Interviewer: The target is a dynein heavy chain C-terminal domain-containing protein from Eumetazoa: MGLWYSDLLSRVKELDAWTQDMSLPGSVWLGGLFNPQSFLTAVMQQTARKMEWPLDKMCISVEVTKKWSEEMGCAPREGAYVHGLYVEGARWDMSAGSITESRNKELTPLVPVILLRSVTVDRQESRVAQMYACPLYKTKTRGPTFVWTFHMRTRDKPARWILGGVALLLQV

The starting binder is a nanobody, numbered sequentially along its chain: QVQLQESGGGLVQAGGSLRLSCAASGSVSDILEMGWYRQAPGKQREFVAISDGKYNDYAGSVKGRFTISRDNAKNTVYLQMNSLEPEDTAVYYCNVYDLIGDYWGQGTQVTVSA

The predicted pose of the binder on its target:
Amino acid sequence: MGLWYSDLLSRVKELDAWTQDMSLPGSVWLGGLFNPQSFLTAVMQQTARKMEWPLDKMCISVEVTKKWSEEMGCAPREGAYVHGLYVEGARWDMSAGSITESRNKELTPLVPVILLRSVTVDRQESRVAQMYACPLYKTKTRGPTFVWTFHMRTRDKPARWILGGVALLLQV
Amino acid sequence: QVQLQESGGGLVQAGGSLRLSCAASGSVSDILEMGWYRQAPGKQREFVAISDGKYNDYAGSVKGRFTISRDNAKNTVYLQMNSLEPEDTAVYYCNVYDLIGDYWGQGTQVTVSA
């Protein structure tokens, strides 16, 4: 039984308590959480219990939506919508659904709302879409502010983004 | 934006079979998952089956008896229900996830008589 798991999810929701009920926020501001790593772990743990999957074989699945936070009406039935992520060194192209080259004078453009869910590692690795393993940091300092690795769709070879030092940031 | 059309429900005797279908139309861009939930009178809605197009997952109570499948060209999901039991009696709801939202059908009644 996962009482501590349920308690963790409640604490995340308590951080957003002012937004409860009638106008439940459809999306969580990840950078505003006290511990974004704990939130991501809780997403995995919730799925592990529901699906009866072994937790040590699970990972976070990332899908960038075509919406911004003010357009989200409610939370998804599984996982979470999150927002407030910036990408340094690239941008997200909504129409292509992938990471793409920065525009002139775009240093850290904002990424649309992301749907976070959890899947097994086997399923993530078997996806046909080309993915870049994008590190997420809390700040531009990077290094010790590391939070997680988000696998992001890319039409270009992932090496391009690795060489460019492309990363996601919660604060700019 | 997404419209869901369910069909295939009805009355069947225990041990029988039914096949449900649900077609998605409208602004159907990158559908992530399609699936089925059910709700018996006086009970909470419960997960039945879901498919992401490559992998299928089932509630423990229906494993081995129900099979989900998708026709991605038609944005249609099917639920083949075999060896039906009276406890499978419920309204079955189609569910679609895409990058824009979470959509539900109106439900189709399945009744399994002893």

Designer: All the structures are computed, and the effect of each sequence change is inferred from those predictions rather than measured.

Interviewer: How is predicted binding affected by Tyr97Leu and Leu99Ile, both in the binder's CDR3?

Designer: Positively, and this becomes the baseline. Tyr97 rests against the target's Arg77 and hydrogen-bonds to its Glu78 backbone. Leu97 gives up that bond but reaches the target's Leu115 and Arg117 as well as Arg77. Position 99 stays against the target's Glu63, and the binder's Asp102 picks up the target's Pro76. Broader nonpolar contact may help, but neither substitution can be credited alone.

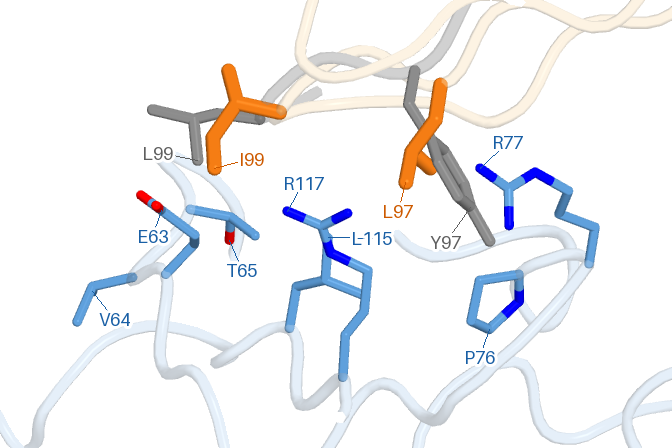
Tyr97Leu and Leu99Ile near the target's Glu63, Arg77, Leu115 and Arg117, with old side chains gray, new ones orange and target residues blue. Here and below, any dashes link polar atoms that lie close in one sampled model; some don't hold up in repeat predictions, and the text doesn't count them.

Interviewer: With Asp57Asn in CDR2 and Asp98Arg in CDR3, is the binder predicted to be tighter or looser than the baseline?

Designer: Much looser, with no reliable binding mode. Asp57 forms a salt bridge with the target's helical Arg123, which neutral asparagine cannot reproduce. Asp98 only grazes the target's Tyr81, but arginine there brings positive charge toward an arginine-rich surface. Either could be responsible.

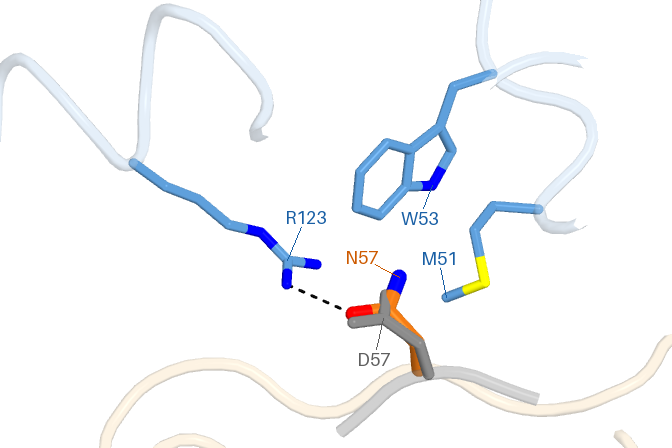
Asp57Asn with the target's Met51, Trp53 and Arg123.

Interviewer: Is Asp102Ser, in CDR3, bad news for predicted binding?

Designer: Yes, very bad; the model no longer places the binder with confidence. Asp102 lies against Pro76 and Arg77 in a target loop and hydrogen-bonds to the Arg77 backbone. Serine is shorter and uncharged, so it probably loses both the reach and the attraction to that arginine.

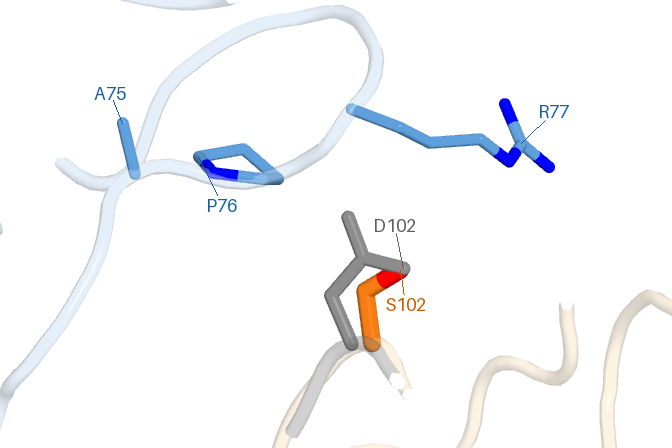
Asp102Ser, overlaid on the baseline pose, with the target's Ala75, Pro76 and Arg77.

Interviewer: True or false: Leu97Asn together with Asp102Gln is expected to favor binding.

Designer: False; the pair strongly disfavors it, and no dependable pose emerges. Asparagine puts a polar amide where Leu97 meets the target's Arg77, Leu115 and Arg117, while glutamine removes the negative charge beside Arg77. That fits a need for aspartate at 102, though the two effects cannot be separated.

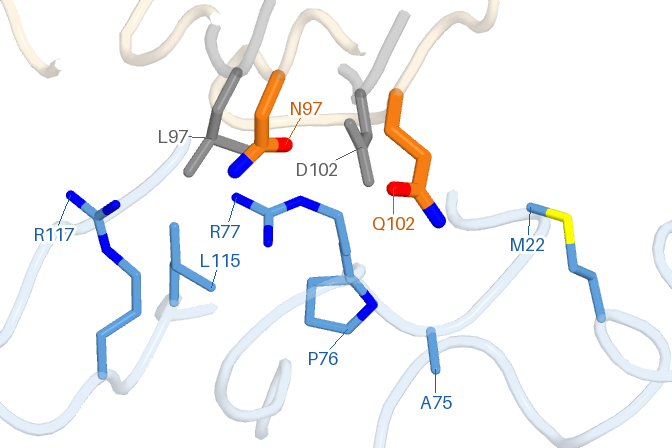
Leu97Asn and Asp102Gln with the target's Pro76, Arg77, Leu115 and Arg117.

Interviewer: Say we engineer Glu33Gly into CDR1. Predicted gain, loss or no real change?

Designer: A large loss. The binder's Glu33 forms salt bridges with two target arginines, Arg77 and Arg117. Glycine can make neither and may also loosen the loop, which would explain why the variant has no settled position on the target.

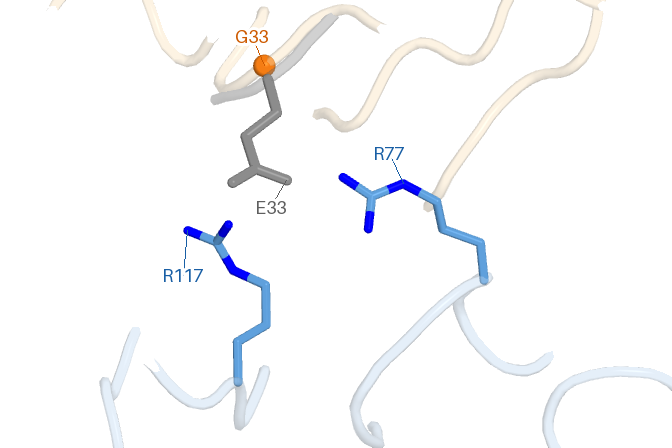
Glu33Gly, superimposed on the baseline pose, with the target's Arg77 and Arg117.

Interviewer: How does Asp57Arg change the binder's modelled engagement with the target?

Designer: It weakens it, and the pose becomes uncertain. Asp57's salt bridge with the target's Arg123 is gone, and a positive side chain would probably be repelled there. Since this substitution comes alone, it is more direct evidence that position 57 benefits from an acid.

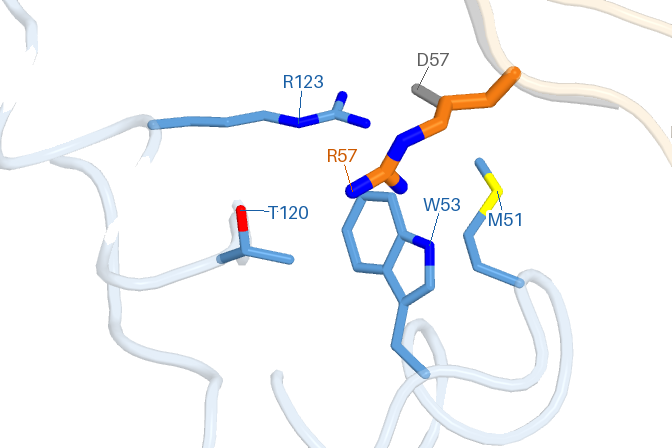
Asp57Arg, laid onto the baseline pose, with the target's Met51, Trp53 and Arg123.

Interviewer: What do Asp98Thr and Ile99Thr together do to predicted binding?

Designer: Very little, so the baseline stays. Thr98 brushes the target's Tyr81, as aspartate does, and also its Leu115. Ile99's firm contact with the target's Glu63 gives way to light contacts between Thr99 and the target's Glu63, Thr65, Tyr81 and Leu115. Small polar residues seem acceptable as a pair here, although one could be compensating for the other.

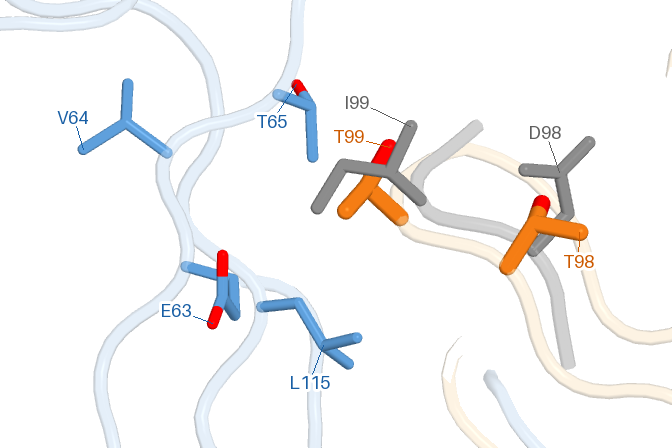
Asp98Thr and Ile99Thr with the target's Glu63, Val64, Thr65 and Leu115.

Interviewer: Is the Leu97Phe variant a tighter or a looser binder in the predictions?

Designer: Neither; it about matches the baseline and is not kept. The ring retains leucine's target partners, Arg77, Leu115 and Arg117, and adds Pro76 and Glu78. The binder's Ile99 and Ile100 reach the target's Thr65, and the Ile99 backbone hydrogen-bonds to its Tyr81, while Asp102 loses contact with Pro76. A busier interface is not necessarily a better one.

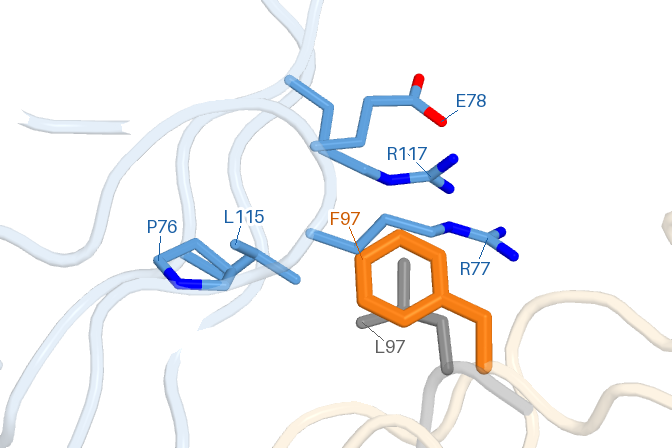
Leu97Phe with the target's Pro76, Arg77, Glu78, Leu115 and Arg117.

Interviewer: Would Tyr55Phe, in CDR2, be bad news for computed affinity?

Designer: No, neither good nor bad, and tyrosine stays. Tyr55 leans on the target's Arg123 and hydrogen-bonds to its Ser126, both in a helix. Phenylalanine keeps the Arg123 contact without the hydrogen bond, so the hydroxyl appears dispensable.

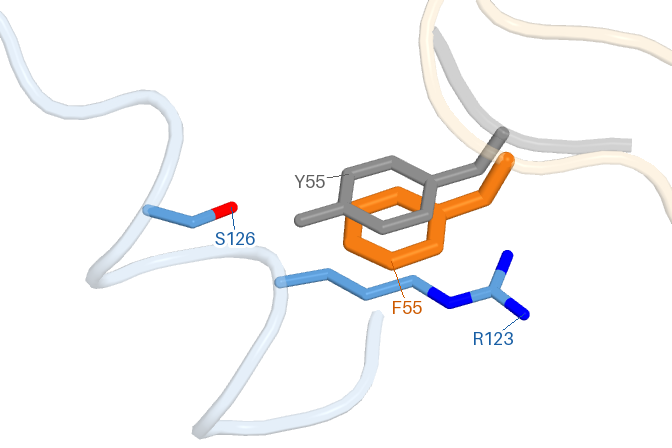
Tyr55Phe with the target's Arg123 and Ser126.

Interviewer: True or false: the model has Asp98Ile favoring binding over the baseline.

Designer: False; it disfavors binding sharply, leaving no trustworthy pose. Asp98 hardly meets the target's Tyr81, so the contacts don't explain this. Threonine is tolerated here alongside Thr99, which argues against a strict need for charge. Perhaps a larger, wholly nonpolar residue disturbs the shape of CDR3.

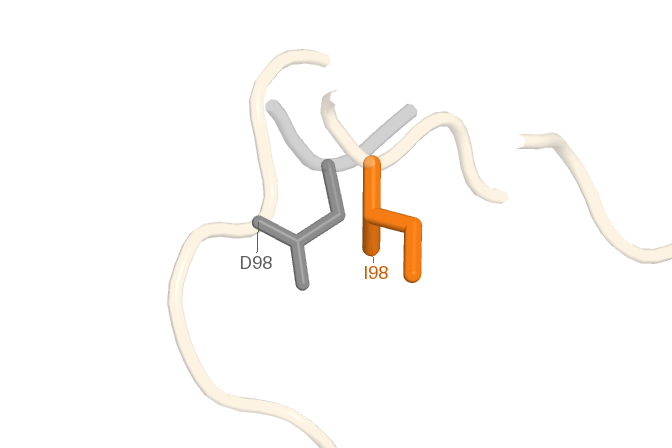
Asp98Ile, with no target residue close enough to be drawn.

Interviewer: Suppose we put Lys54Arg into CDR2. Does the model give a gain, a loss or no real change?

Designer: A large loss, with the binder's placement left in doubt. In the baseline, Lys54 only skims the target's Ser126, and arginine preserves the charge, so the contacts offer no clear reason. The bulkier guanidinium group may fit poorly, but that is a guess.

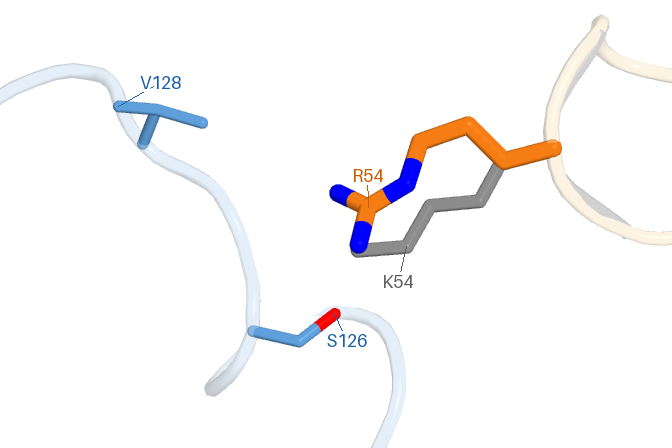
Lys54Arg, overlaid on the baseline pose, with the target's Ser126 and Val128.

Interviewer: How would Tyr55Gly alter predicted engagement?

Designer: It weakens it greatly, and no convincing complex forms. Glycine removes both the hydrogen bond to the target's Ser126 and the ring against its Arg123. Phenylalanine manages without the bond, so the ring is the likelier loss, possibly compounded by glycine's flexibility.

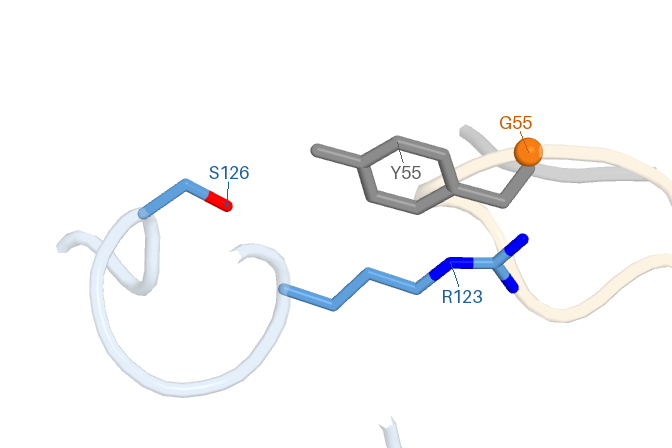
Tyr55Gly, superimposed on the baseline pose, with the target's Arg123 and Ser126.

Interviewer: How does Asn95Ser, at the start of CDR3, affect predicted binding?

Designer: Positively, and it joins the baseline. Asn95 touches and hydrogen-bonds to the target's Arg77, whereas Ser95 has no consistent target contact in this model. Elsewhere, the binder's Ile99 gains the target's Thr65, and the backbones of Ile99 and Gly101 hydrogen-bond to the target's Tyr81. Glu33 loses its salt bridge with Arg77, and Leu97 its contact with Leu115. The smaller side chain may let CDR3 settle more favorably.

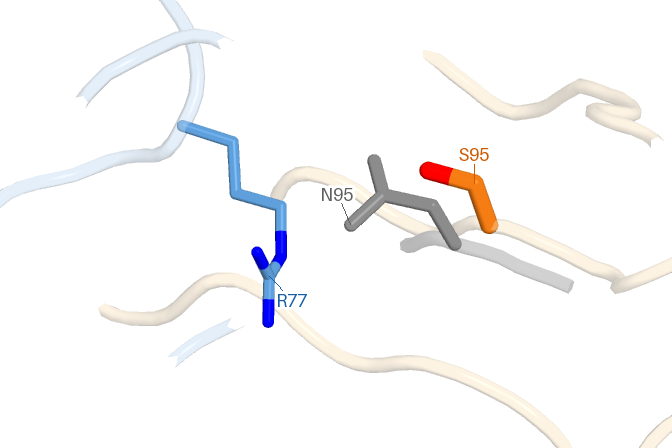
Asn95Ser with the target's Arg77.

Interviewer: Against this baseline, is Leu32Ala in CDR1 expected to bind more tightly or more loosely?

Designer: Far more loosely, and without a credible pose. The binder's Leu32 lies against Arg117 on a target strand. Alanine is probably too short to cover that side chain, though leucine might also be supporting the binder's own loops.

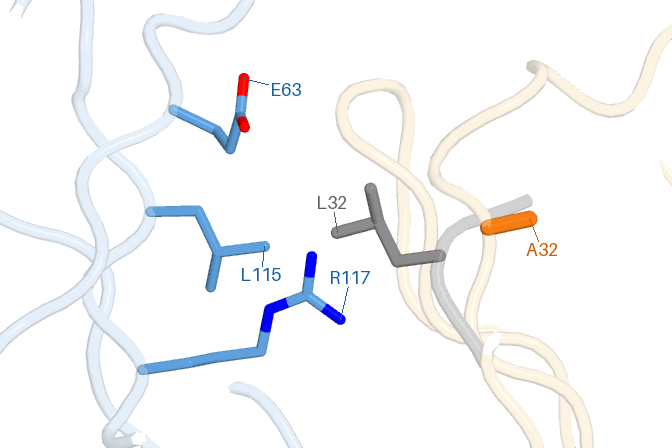
Leu32Ala with the target's Glu63, Leu115 and Arg117.

Interviewer: Is Leu97Val bad news for binding in the model?

Designer: No, it's good news, and valine is carried forward. Leu97 by now presses only on the target's Arg117, and Val97 makes just faint contact with Arg77 and Arg117. Direct contacts therefore don't account for the gain. A compact, beta-branched residue may steady the base of CDR3 or leave the arginines more room.

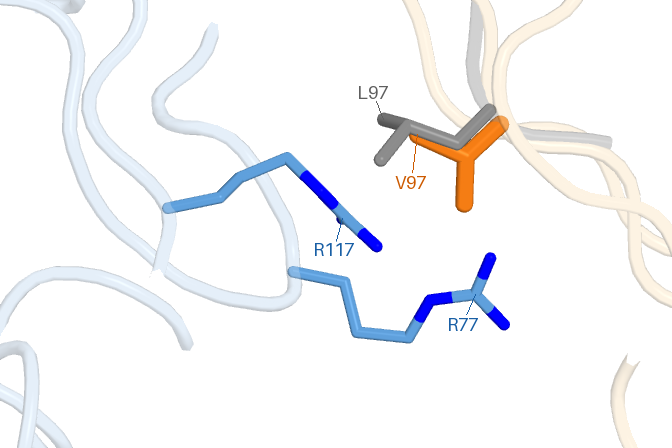
Leu97Val with the target's Arg77 and Arg117.

Interviewer: True or false: Tyr55Asn is predicted to favor binding relative to the baseline.

Designer: False; it heavily disfavors binding, and the pose is unresolved. Asparagine can form hydrogen bonds, but it lacks Tyr55's reach toward the target's Ser126 and its broad face against Arg123. Taken with phenylalanine and glycine, this points to the aromatic ring as what matters.

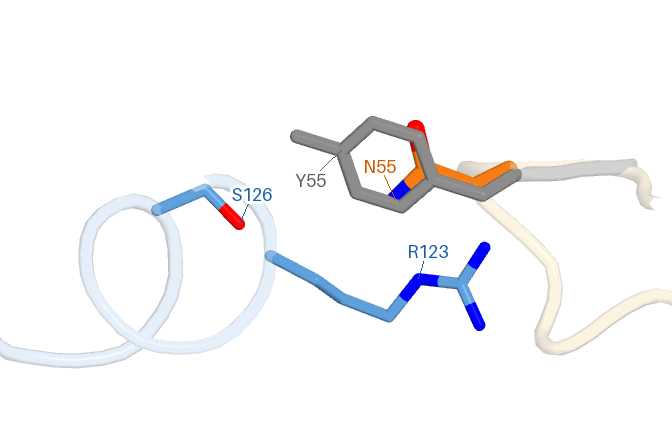
Tyr55Asn with the target's Arg123 and Ser126.

Interviewer: Say we introduce Ser95Asn, restoring the starting residue. Computed gain, loss or no real change?

Designer: A large loss. In the current baseline Ser95 does hydrogen-bond to the target's Arg77, and Asn95 does the same. The binder's Leu32 even gains contact with the target's Arg117, and framework Tyr37 touches and hydrogen-bonds to Arg77. The contacts don't explain the drop, but both comparisons at position 95 favor the smaller serine.

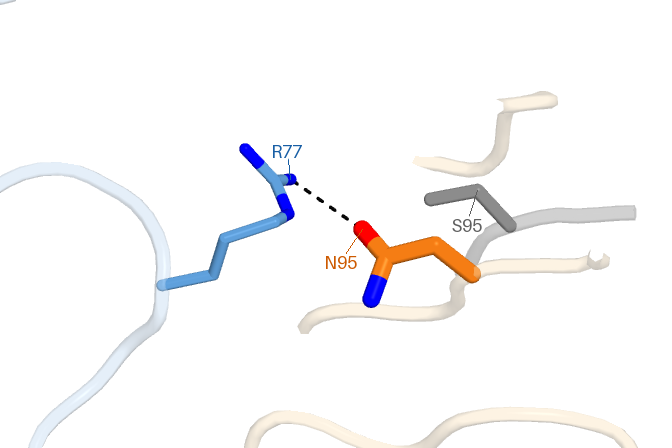
Ser95Asn with the target's Arg77.

Interviewer: How do Ser95Asn and Ile99Leu together change modelled engagement?

Designer: They weaken it, so the baseline stands. Position 95 keeps its hydrogen bond to the target's Arg77. Leu99 stays on the target's Thr65, but trades Ile99's Glu63 contact and backbone bond to Tyr81 for contact and a backbone-to-backbone bond with Lys66.

The binder's Leu32 gains the target's Glu63 and Arg117, and Tyr37 meets Arg77 while losing a hydrogen bond to Lys50. Asp57 comes away from the target's Met51, and Ile100 from Thr65. The drop is smaller than with Ser95Asn alone, so leucine may partly offset asparagine.

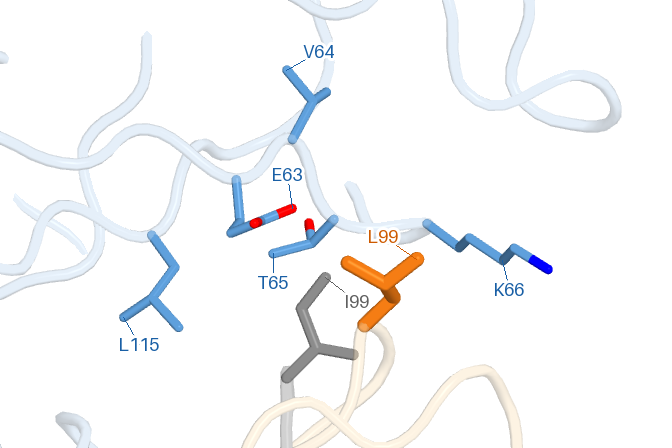
Ile99Leu with the target's Glu63, Thr65, Lys66 and Leu115.

Interviewer: Which design comes out best overall?

Designer: The one carrying Asn95Ser, Tyr97Val and Leu99Ile, all in CDR3. It is predicted to bind far better than the starting nanobody, with a confidently modelled interface.

Its sequence is: QVQLQESGGGLVQAGGSLRLSCAASGSVSDILEMGWYRQAPGKQREFVAISDGKYNDYAGSVKGRFTISRDNAKNTVYLQMNSLEPEDTAVYYCSVVDIIGDYWGQGTQVTVSA

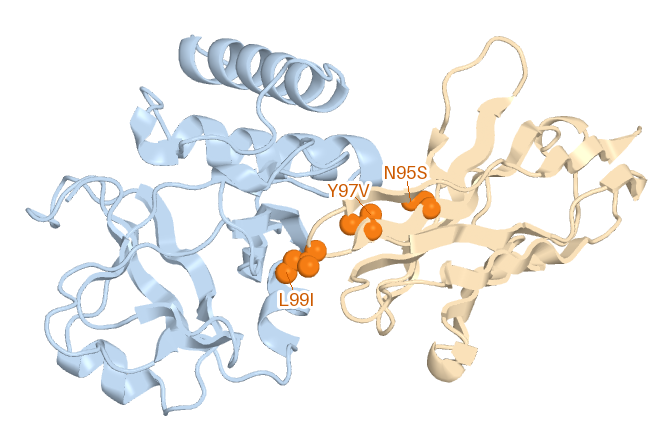
The whole final complex, with the target pale blue, the binder pale orange and side chains that differ from the start as orange spheres.

Interviewer: What does this target want from a binder?

Designer: The predictions favor acids facing its three arginines. In the final model, the binder's Glu33 pairs with Arg117, despite lying near the target's Glu78, while Asp57 pairs with Arg123 and Asp102 with Arg77. They also favor an aromatic ring at binder position 55 against Arg123, with the hydroxyl optional.

In CDR3, they favor a small serine at 95, hydrogen-bonded to Arg77, and a compact valine at 97. Ile99 and Ile100 cover the target's Glu63, Thr65 and Lys67, although position 99 shows some tolerance, and the backbone from 99 to 101 hydrogen-bonds to the target's Tyr81. The binder's Tyr37, Phe47 and Ile50 meet the target's helix at Lys50 and Met51, and Trp104 rests on Arg77, but none of those four is varied here.

The predictions argue against removing those three acids, losing the ring at 55, shortening Leu32 to alanine or returning to asparagine at 95. They also disfavor arginine at 54 and isoleucine at 98, so a position that makes little contact with the target is not necessarily free to change.